# Substitutions in a minibinder for elongation factor 1-beta

The target was elongation factor 1-beta from Methanothrix sp.

Target sequence: MPDAIDVKSRATFIPARPVASQDHEVKLMGDAAVRMRVMPESTDVDLEKLAEDIKKAVPSFARMHAIEQKPIAFGLKALIVVTIMDDKGGRSPDEIEEAVRNLPGVESVEVEEVGLI

Starting binder sequence: SIEEFIERLKKKLKSGDPREVIRSELEEFLEEEGLDRRDALYVLKQLRKEVKKAFKDPREVEEFDAIVEALLEQQ

Computed backbone of the complex, before any changes:
């Protein structure tokens, strides 16, 4: 396989959205799901309380979709958090990530995926 | 659990060479769990924190830290 980056992969770039003044499809084309992996600071962190704090910390431009506990090892668990935001609203998944990262009991946050829905 | 691992480690340290006991327990555990690099790093950091809280002998803590650092460098 050649090492050259395939310029065609950037060709999946969708042209500027259809004229938004055409109301028919805006709803289906406007949302993004942001999946984050949240690592607790220590074994002492109450995961149910952290989940509640995450729900409250999600910025107003996004909404909570799901939080699940994912086992890692030794009884340690991560929280997998999915939020929904408008991908055309000028806001960034980074703002959601930062809000969660600043909560007490969070060691790290990693955005695993951002997918258009 | 981490607590169970810590207690098992304490028992084995009473009757073995600390370096060998710690390395054996950590390598066995990481092999059995099959963790990817980021998860292994997180688990090792959490174990380090718990060892520092649970062990009074600074030599045991120092040996644990040295072995964890060696394992992290292999990653």
């Amino acid at each position: 396989m050649p090492d050259a980056i395939d310029v065609k992969s950037r060709a999946t770039f969708i042209p500027a959205r259809p004229v938004a003044s055409q109301d028919h499809e805006v709803k289906l084309m406007g949302d993004a799901a942001v999946r984050m992996r949240v690592m607790p600071e220590s074994t002492d962190v109450d995961l149910e309380k952290l989940a509640e704090d995450i729900k409250k910390a999600v910025p107003s431009f996004a909404r909570m979709h799901a939080i699940e506990q994912k086992p890692i090892a030794f009884g340690l668990k991560a929280l997998i958090v999915v939020t929904i935001m408008d991908d055309k609203g000028g806001r960034s998944p980074d703002e959601i990530e930062e809000a969660v990262r600043n909560l007490p009991g969070v060691e790290s946050v990693e955005v695993e995926e951002v997918g258009l829905i | 659990s981490i607590e169970e691992f810590i207690e098992r480690l304490k028992k084995k340290l009473k009757s073995g060479d600390p370096r060998e006991v710690i390395r054996s327990e950590l390598e066995e555990f990481l092999e059995e769990e099959g963790l990817d690099r980021r998860d292994a790093l997180y688990v090792l950091k959490q174990l380090r924190k718990e060892v520092k809280k649970a062990f009074k002998d600074p030599r045991e803590v120092e040996e644990f830290d040295a072995i964890v650092e060696a394992l992290l460098e292999q990653q």

All structures and binding outcomes were computational predictions rather than measurements.

## 1. I2W+F29W+D39W

In the starting binder, Ile2 and Phe29 flanked target Phe74, while Asp39 formed a salt bridge with target Arg37. The candidate scored far below the start, with no reliable binding pose. Tryptophan's bulk and the loss of an acid were both plausible causes.

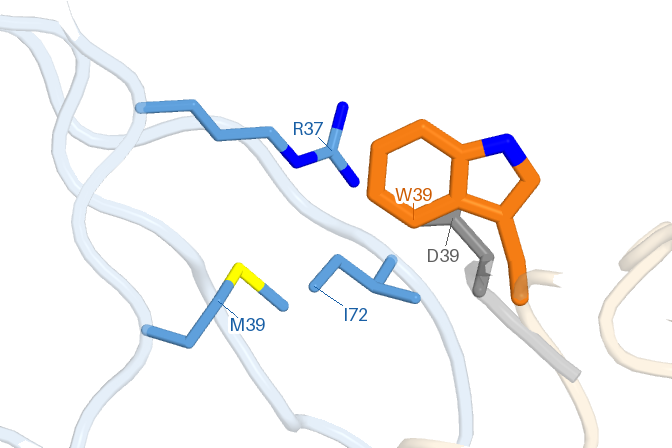
D39W overlaid on the earlier pose near target Arg37, Met39 and Ile72, with the old side chain gray, the new one orange and the target's residues blue. Only one of the repeated predictions is pictured each time, with dashes for its possible hydrogen bonds; only those that persist from model to model count as bonds in the text.

## 2. L35I+Q46R+E50K

Binder Leu35 touched target Ala73, while Gln46 and Glu50, on helix 3, hydrogen-bonded to the target's Glu41 backbone and Thr43, respectively. This combination scored far below the starting design and could not be placed with confidence. Long, positive side chains may have fitted that loop's hydrogen-bonding groups poorly.

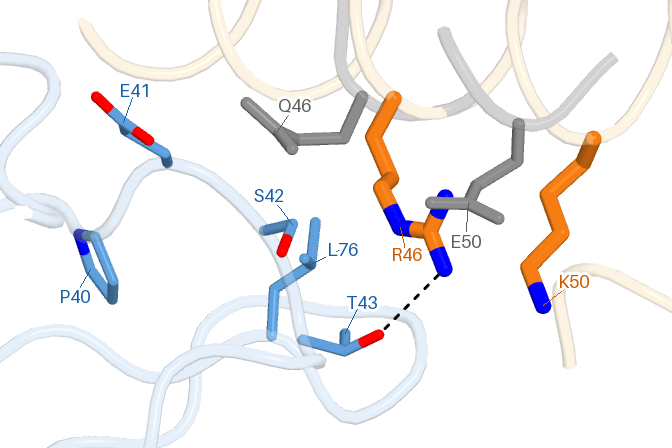
Q46R and E50K beside target Glu41, Thr43 and Leu76.

## 3. L35V+Q46M

Binder Leu35, next to target Ala73, was shortened, and Gln46 gave up the amide that bonded to target Glu41. The result scored below the start. Val35 only grazed Ala73, and Met46 lay against target Glu41, Leu76 and Glu107 without the hydrogen bond, suggesting that reach or polarity mattered.

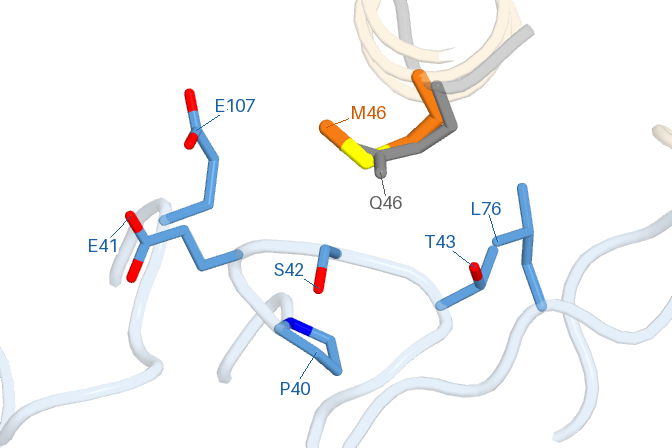
Q46M among target Glu41, Leu76 and Glu107.

## 4. L35F+Y42R+L47I

Binder Tyr42 lay across target Met39, Pro40, Ile72 and Leu76, with Leu35 and Leu47 touching target Ala73 and Phe74, respectively. The candidate scored far below the start, and its pose was uncertain. Placing a charge on the nonpolar patch beneath Tyr42 was a likely, though not isolated, cause.

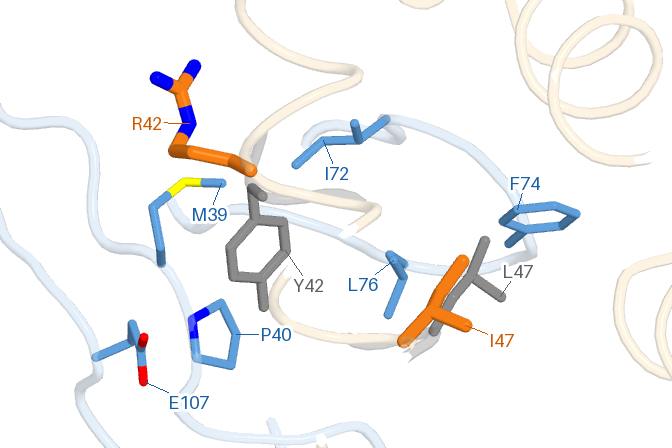
Y42R and L47I overlaid on the earlier pose near target Met39, Ile72, Phe74 and Leu76.

## 5. F5M+K45R

Phe5, on binder helix 1, touched target Phe74, whereas Lys45, on helix 3, had no consistent partner. The pair scored above the start and became the current lead.

Met5 kept the Phe74 contact, Arg45 formed a salt bridge with target Glu107, and binder Gln46 gained a hydrogen bond to the same glutamate. Binder Ile2 and Leu47 lost their nonpolar contacts, although Ile2 now bonded to Phe74 through the backbone. Arginine's reach or methionine's flexibility could have explained the gain.

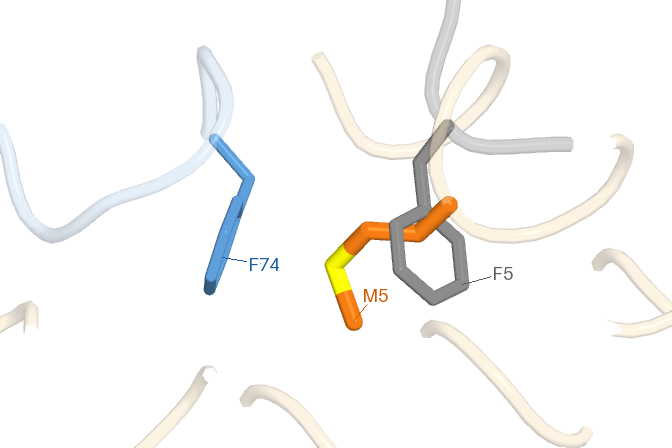
F5M beside target Phe74.

## 6. F29Y+R38D+Y42E

Binder Phe29 touched target Phe74, Arg38 paired with target Glu110 and Glu112, and Tyr42 covered the nonpolar patch. Scoring far below the current lead, the candidate had no dependable pose. The new acids would probably have been repelled by nearby target glutamates.

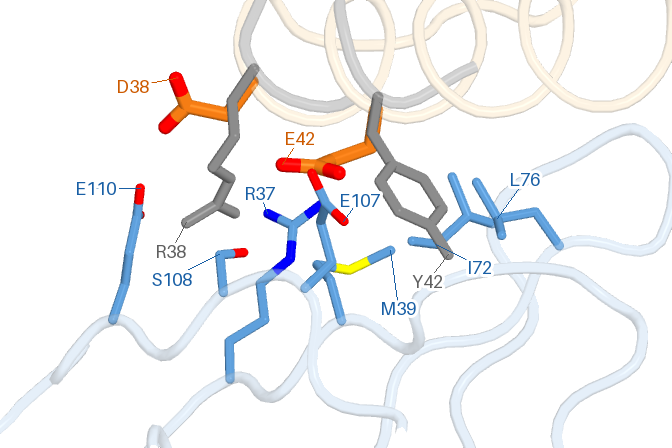
Y42E and R38D near target Met39, Ile72, Glu107 and Glu110.

## 7. I2K+M5K+K49L

Binder Ile2 and Met5 adjoined target Phe74, while Lys49 bonded to the target's Glu41 backbone and paired with its Glu107. The candidate scored far below the current lead, and its placement was unresolved. Charges beside an aromatic ring, or a leucine unable to make polar bonds, could have been responsible.

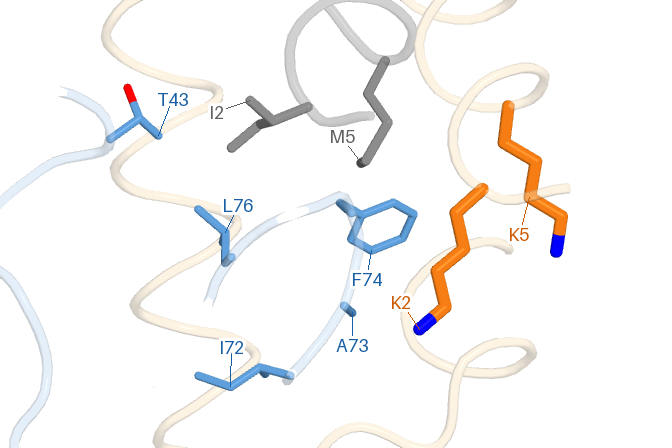
I2K and M5K overlaid on the earlier pose around target Phe74 and Leu76.

## 8. I2L+E33T+R38L

Binder Ile2 shared a backbone bond with target Phe74, Glu33 touched target Ala73 and Phe74, and Arg38 paired with target glutamates while lying near the like-charged target Arg37. The candidate scored about level with the current lead and was not retained.

Leu2 rested against Phe74, Thr33 lost contact, and Leu38 met Arg37 and Glu110. Binder Asp36 and Asp39 gained salt bridges, while Arg45 lost its own. Gains and losses may have cancelled.

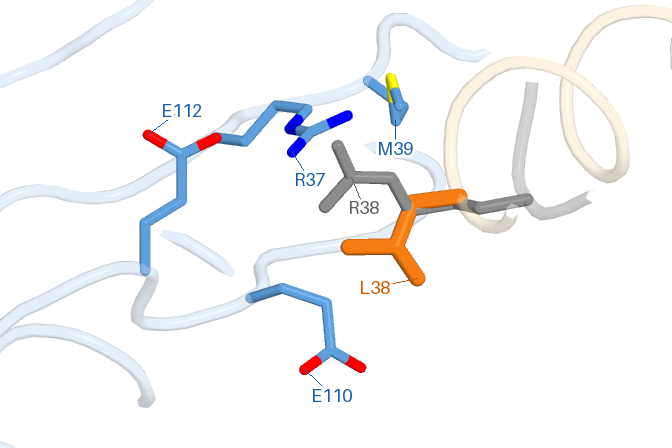
R38L near target Arg37, Glu110 and Glu112.

## 9. L26V+E27R+R38G

Of these binder residues, only Arg38 engaged the target, at Arg37, Glu110 and Glu112. The candidate scored below the current lead. Gly38 made no lasting contact, and binder Ile2 lost its backbone bond. Glycine may also have loosened helix 3.

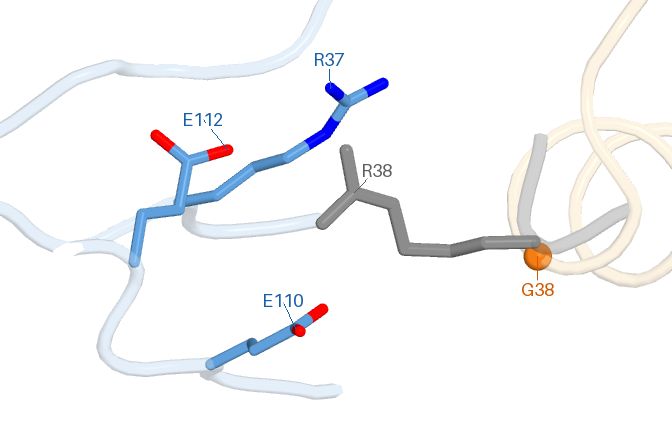
R38G near target Arg37, Glu110 and Glu112.

## 10. L35W+R38N

Binder Leu35 sat against target Ile72 and Ala73, and Arg38 reached target Glu110 and Glu112. Together the substitutions scored far below the current lead. Trp35 retained only Ile72, Asn38 found no partner, and binder Glu33 left Ala73. Tryptophan was perhaps too bulky here, and asparagine too short.

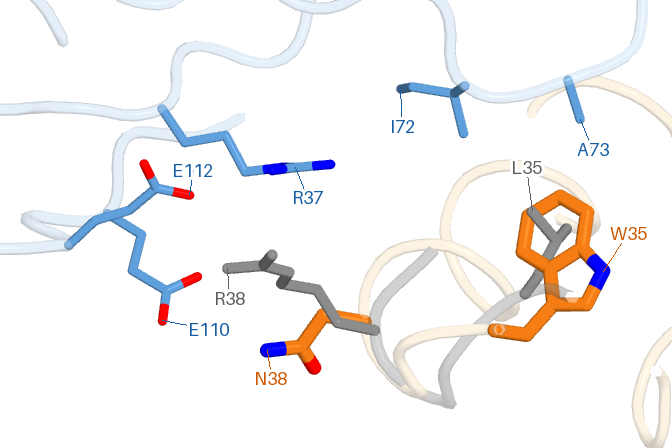
L35W and R38N near target Ile72, Ala73, Glu110 and Glu112.

## 11. E33T+D39E+E60Y

Binder Glu33 touched target Ala73 and Phe74, Asp39 paired with target Arg37, and Glu60 lay outside the interface. This candidate scored below the current lead. Glu39 reached both Arg37 and target Lys70, but Thr33 disengaged and binder Leu35 lost Ala73. Similar losses had been tolerated in candidate 8, so the contacts did not fully explain the decline.

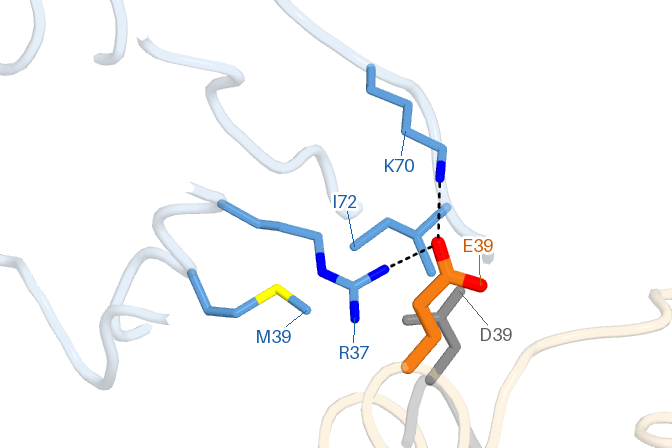
D39E near target Arg37, Lys70 and Ile72.

## 12. I2L+E3R+E28Q

Binder Ile2 held target Phe74 through the backbone, while Glu3 and Glu28 had no regular target contacts. The candidate scored above the current lead and replaced it.

Leu2 preserved the backbone bond and added nonpolar contact with Phe74 and target Leu76, plausibly because its branch lies farther from the backbone. Arg3 and Gln28 stayed clear of the target, although removing negative charge may also have helped beside this acidic protein.

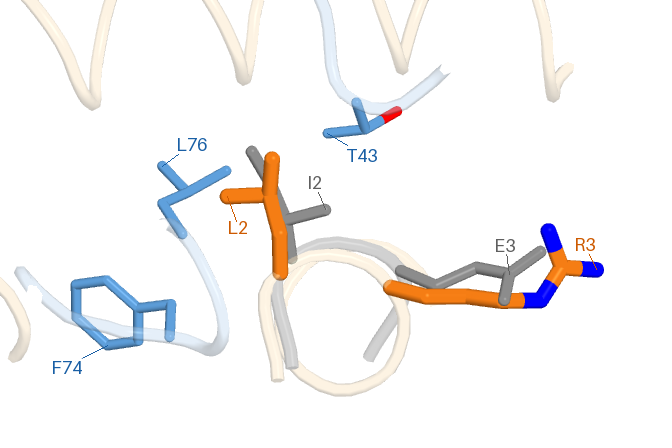
I2L and E3R near target Thr43, Phe74 and Leu76.

## 13. Y42D+R45M

Binder Tyr42 covered the nonpolar patch and bonded to the backbone of target Pro40, while Arg45 paired with target Glu107. The pair scored far below the current lead. Asp42 gained a salt bridge to target Arg37 but kept only Met39 of the patch, and Met45 disengaged. The new bridge apparently could not offset these losses.

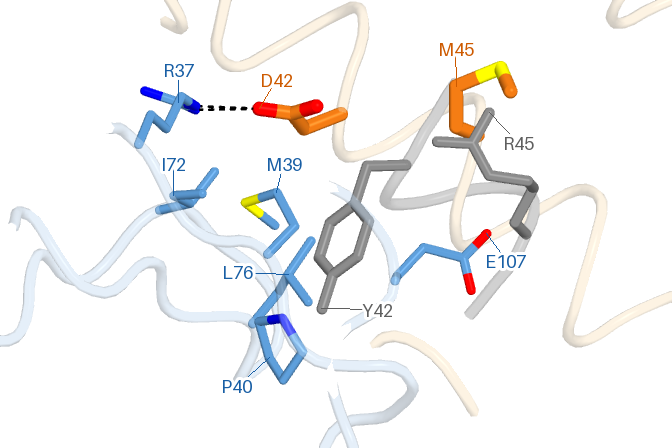
Y42D and R45M near target Arg37, Met39, Leu76 and Glu107.

## 14. R38E+V68A+E73A

Binder Arg38 paired with target Glu110, whereas the binder's Val68 and Glu73, on helix 4, were outside the interface. The candidate scored below the current lead. Glu38 now lay close to Glu110, probably turning attraction into repulsion.

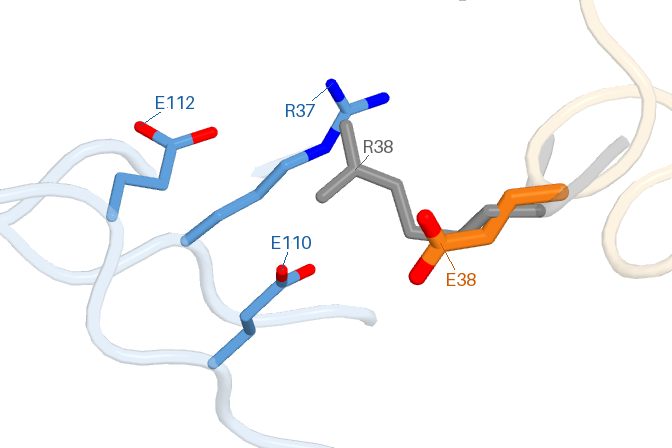
R38E near target Arg37, Glu110 and Glu112.

## 15. M5F+Q46R+E50I

Binder Met5 touched target Phe74, Gln46 bonded to target Glu41 and Glu107, and Glu50 bonded to target Thr43. The result scored far below the current lead, without a trustworthy pose. Phe5 had been compatible with the starting pose, so suspicion fell mainly on the substitutions that candidate 2 also made at positions 46 and 50, in differing combinations.

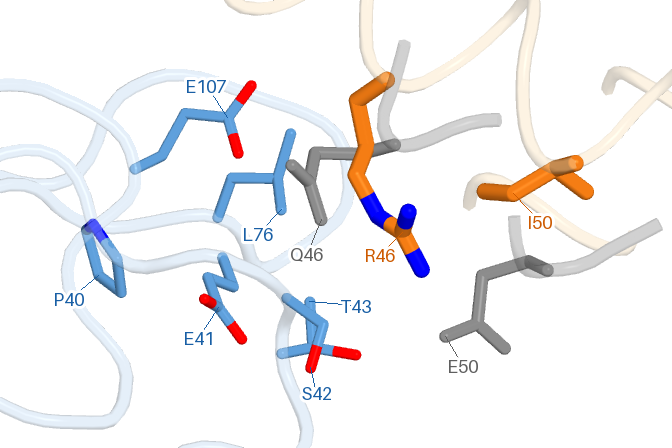
Q46R and E50I near target Glu41, Thr43 and Glu107.

## 16. D39E+L47I+L71V

Binder Asp39 paired with target Arg37 and touched target Ile72, while Leu47 and Leu71 had no persistent target contacts. Scoring above the current lead, this candidate took its place.

The longer Glu39 bridged Arg37 and target Lys70. Binder Asp36 also paired with Arg37, and Arg38 moved away from that like charge. Better charge matching was a plausible explanation, but D39E had also appeared in the lower-scoring candidate 11, and Ile47 or Val71 may have helped from within the binder.

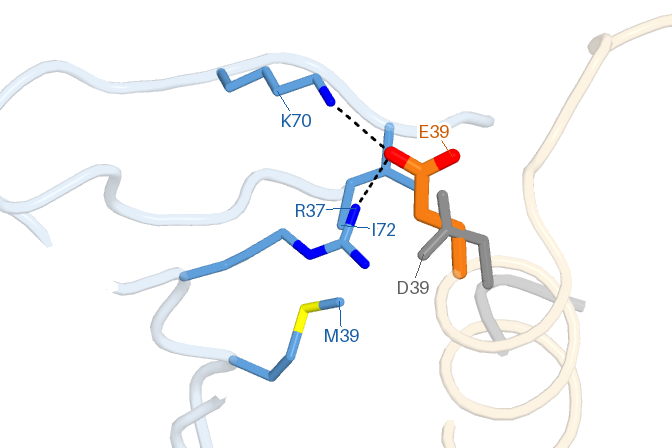
D39E near target Arg37, Lys70 and Ile72.

## 17. R38E+V51L+I67V

Binder Arg38 formed a salt bridge with target Glu110, and neither Val51 nor Ile67 engaged the target. The candidate scored far below the current lead. Glu38 only brushed the target, and binder Leu2 lost target Leu76. The charge reversal was again suspect, perhaps compounded by altered packing inside the binder.

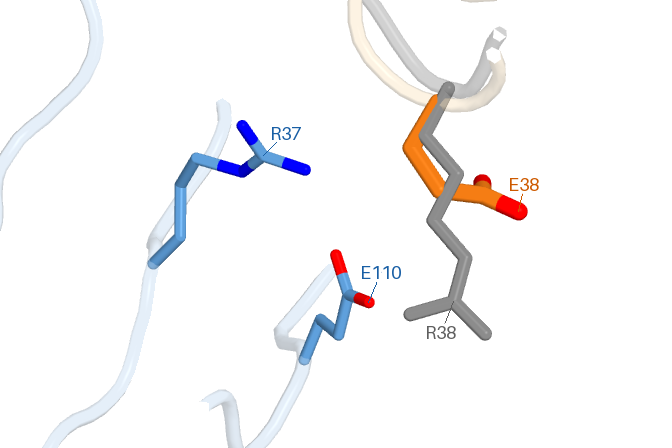
R38E near target Arg37 and Glu110.

## 18. L2F+E33L+Y42W

Binder Leu2 and Glu33 flanked target Phe74, while Tyr42 spanned the nonpolar patch and reached target Glu107. This combination scored far below the current lead.

Phe2 kept its contacts and added target Thr43, Leu33 only skimmed target Ala73, and Trp42 held the patch but not Glu107. Binder Leu35, Val43 and Gln46 also lost interactions, suggesting that the larger rings had displaced their neighbours.

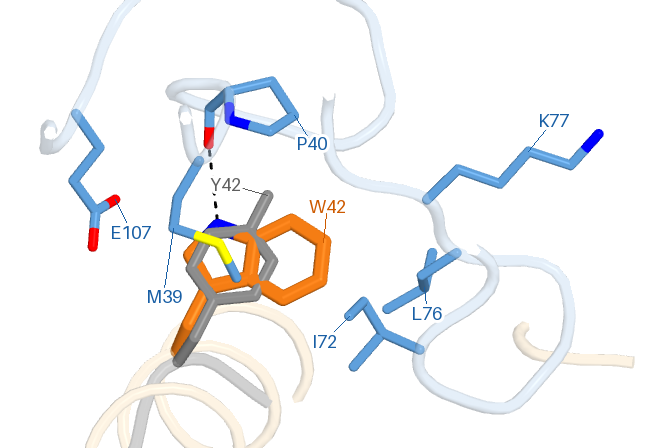
Y42W near target Met39, Pro40, Ile72 and Leu76.

## 19. S1A+L2F+Q46R

Binder Ser1 grazed target Phe74, Leu2 rested against target Phe74 and Leu76, and Gln46 bonded to target Glu41 and Glu107. The candidate scored far below the current lead.

Ala1 and Phe2 both met Phe74, and Arg46 kept the Glu41 bond but not the one to Glu107. Binder Lys49 lost its Glu41 bond, and Lys53 its salt bridge to target Asp44. Arginine may have crowded this polar network, although Phe2 could have contributed.

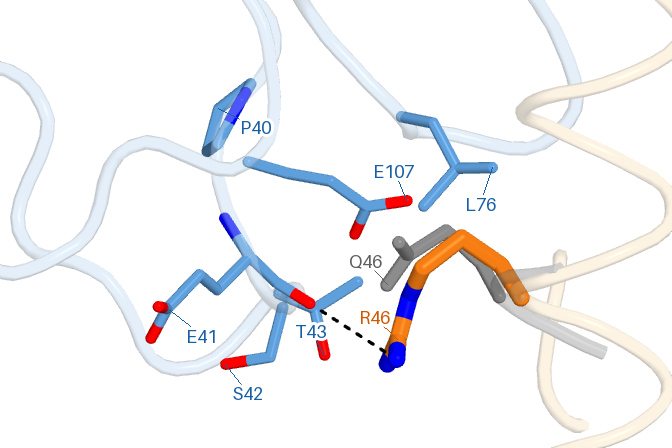
Q46R near target Glu41, Leu76 and Glu107.

## The final design and the target's preferences

Candidate 16 was the best overall, carrying I2L+E3R+F5M+E28Q+D39E+K45R+L47I+L71V. It scored far above the start, with a confidently predicted interface.

Final binder sequence: SLREMIERLKKKLKSGDPREVIRSELEQFLEEEGLDRREALYVLRQIRKEVKKAFKDPREVEEFDAIVEAVLEQQ

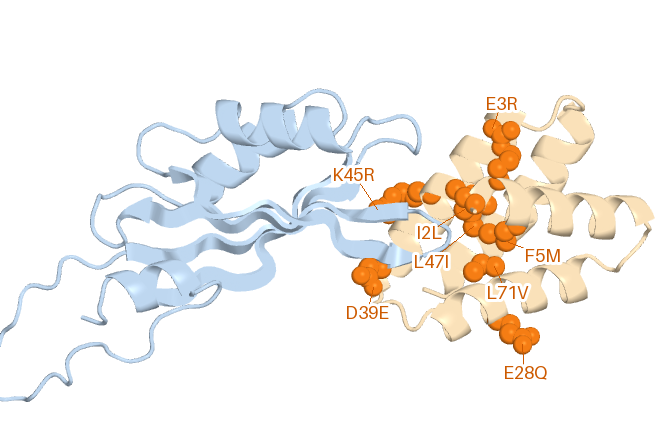
The final complex, with the target pale blue, the binder pale orange and side chains that differ from the start as orange spheres.

The predictions favored a nonpolar centre bordered by matched polar groups, although every candidate combined substitutions, leaving individual effects inferred. At the centre, binder Tyr42 covered target Met39, Pro40, Ile72 and Leu76. Binder Leu2, Met5, Phe29, Glu33 and Val43 surrounded target Phe74, with Leu35 beside target Ile72 and Ala73.

At the rim, the predictions favored acids at binder positions 36 and 39, facing target Arg37 and Lys70, and bases at 38, 45, 49 and 53, facing target Glu110, Glu107 and Asp44. Leucine at 38 was tolerated in one combination. Binder Gln46 and Glu50 supplied hydrogen bonds to the target's Glu41 backbone and Thr43.

On the binder, the predictions argued against replacing Tyr42, Leu35, Gln46 or Glu50, against aromatic rings or lysine at position 2, and against acidic or very short side chains at position 38.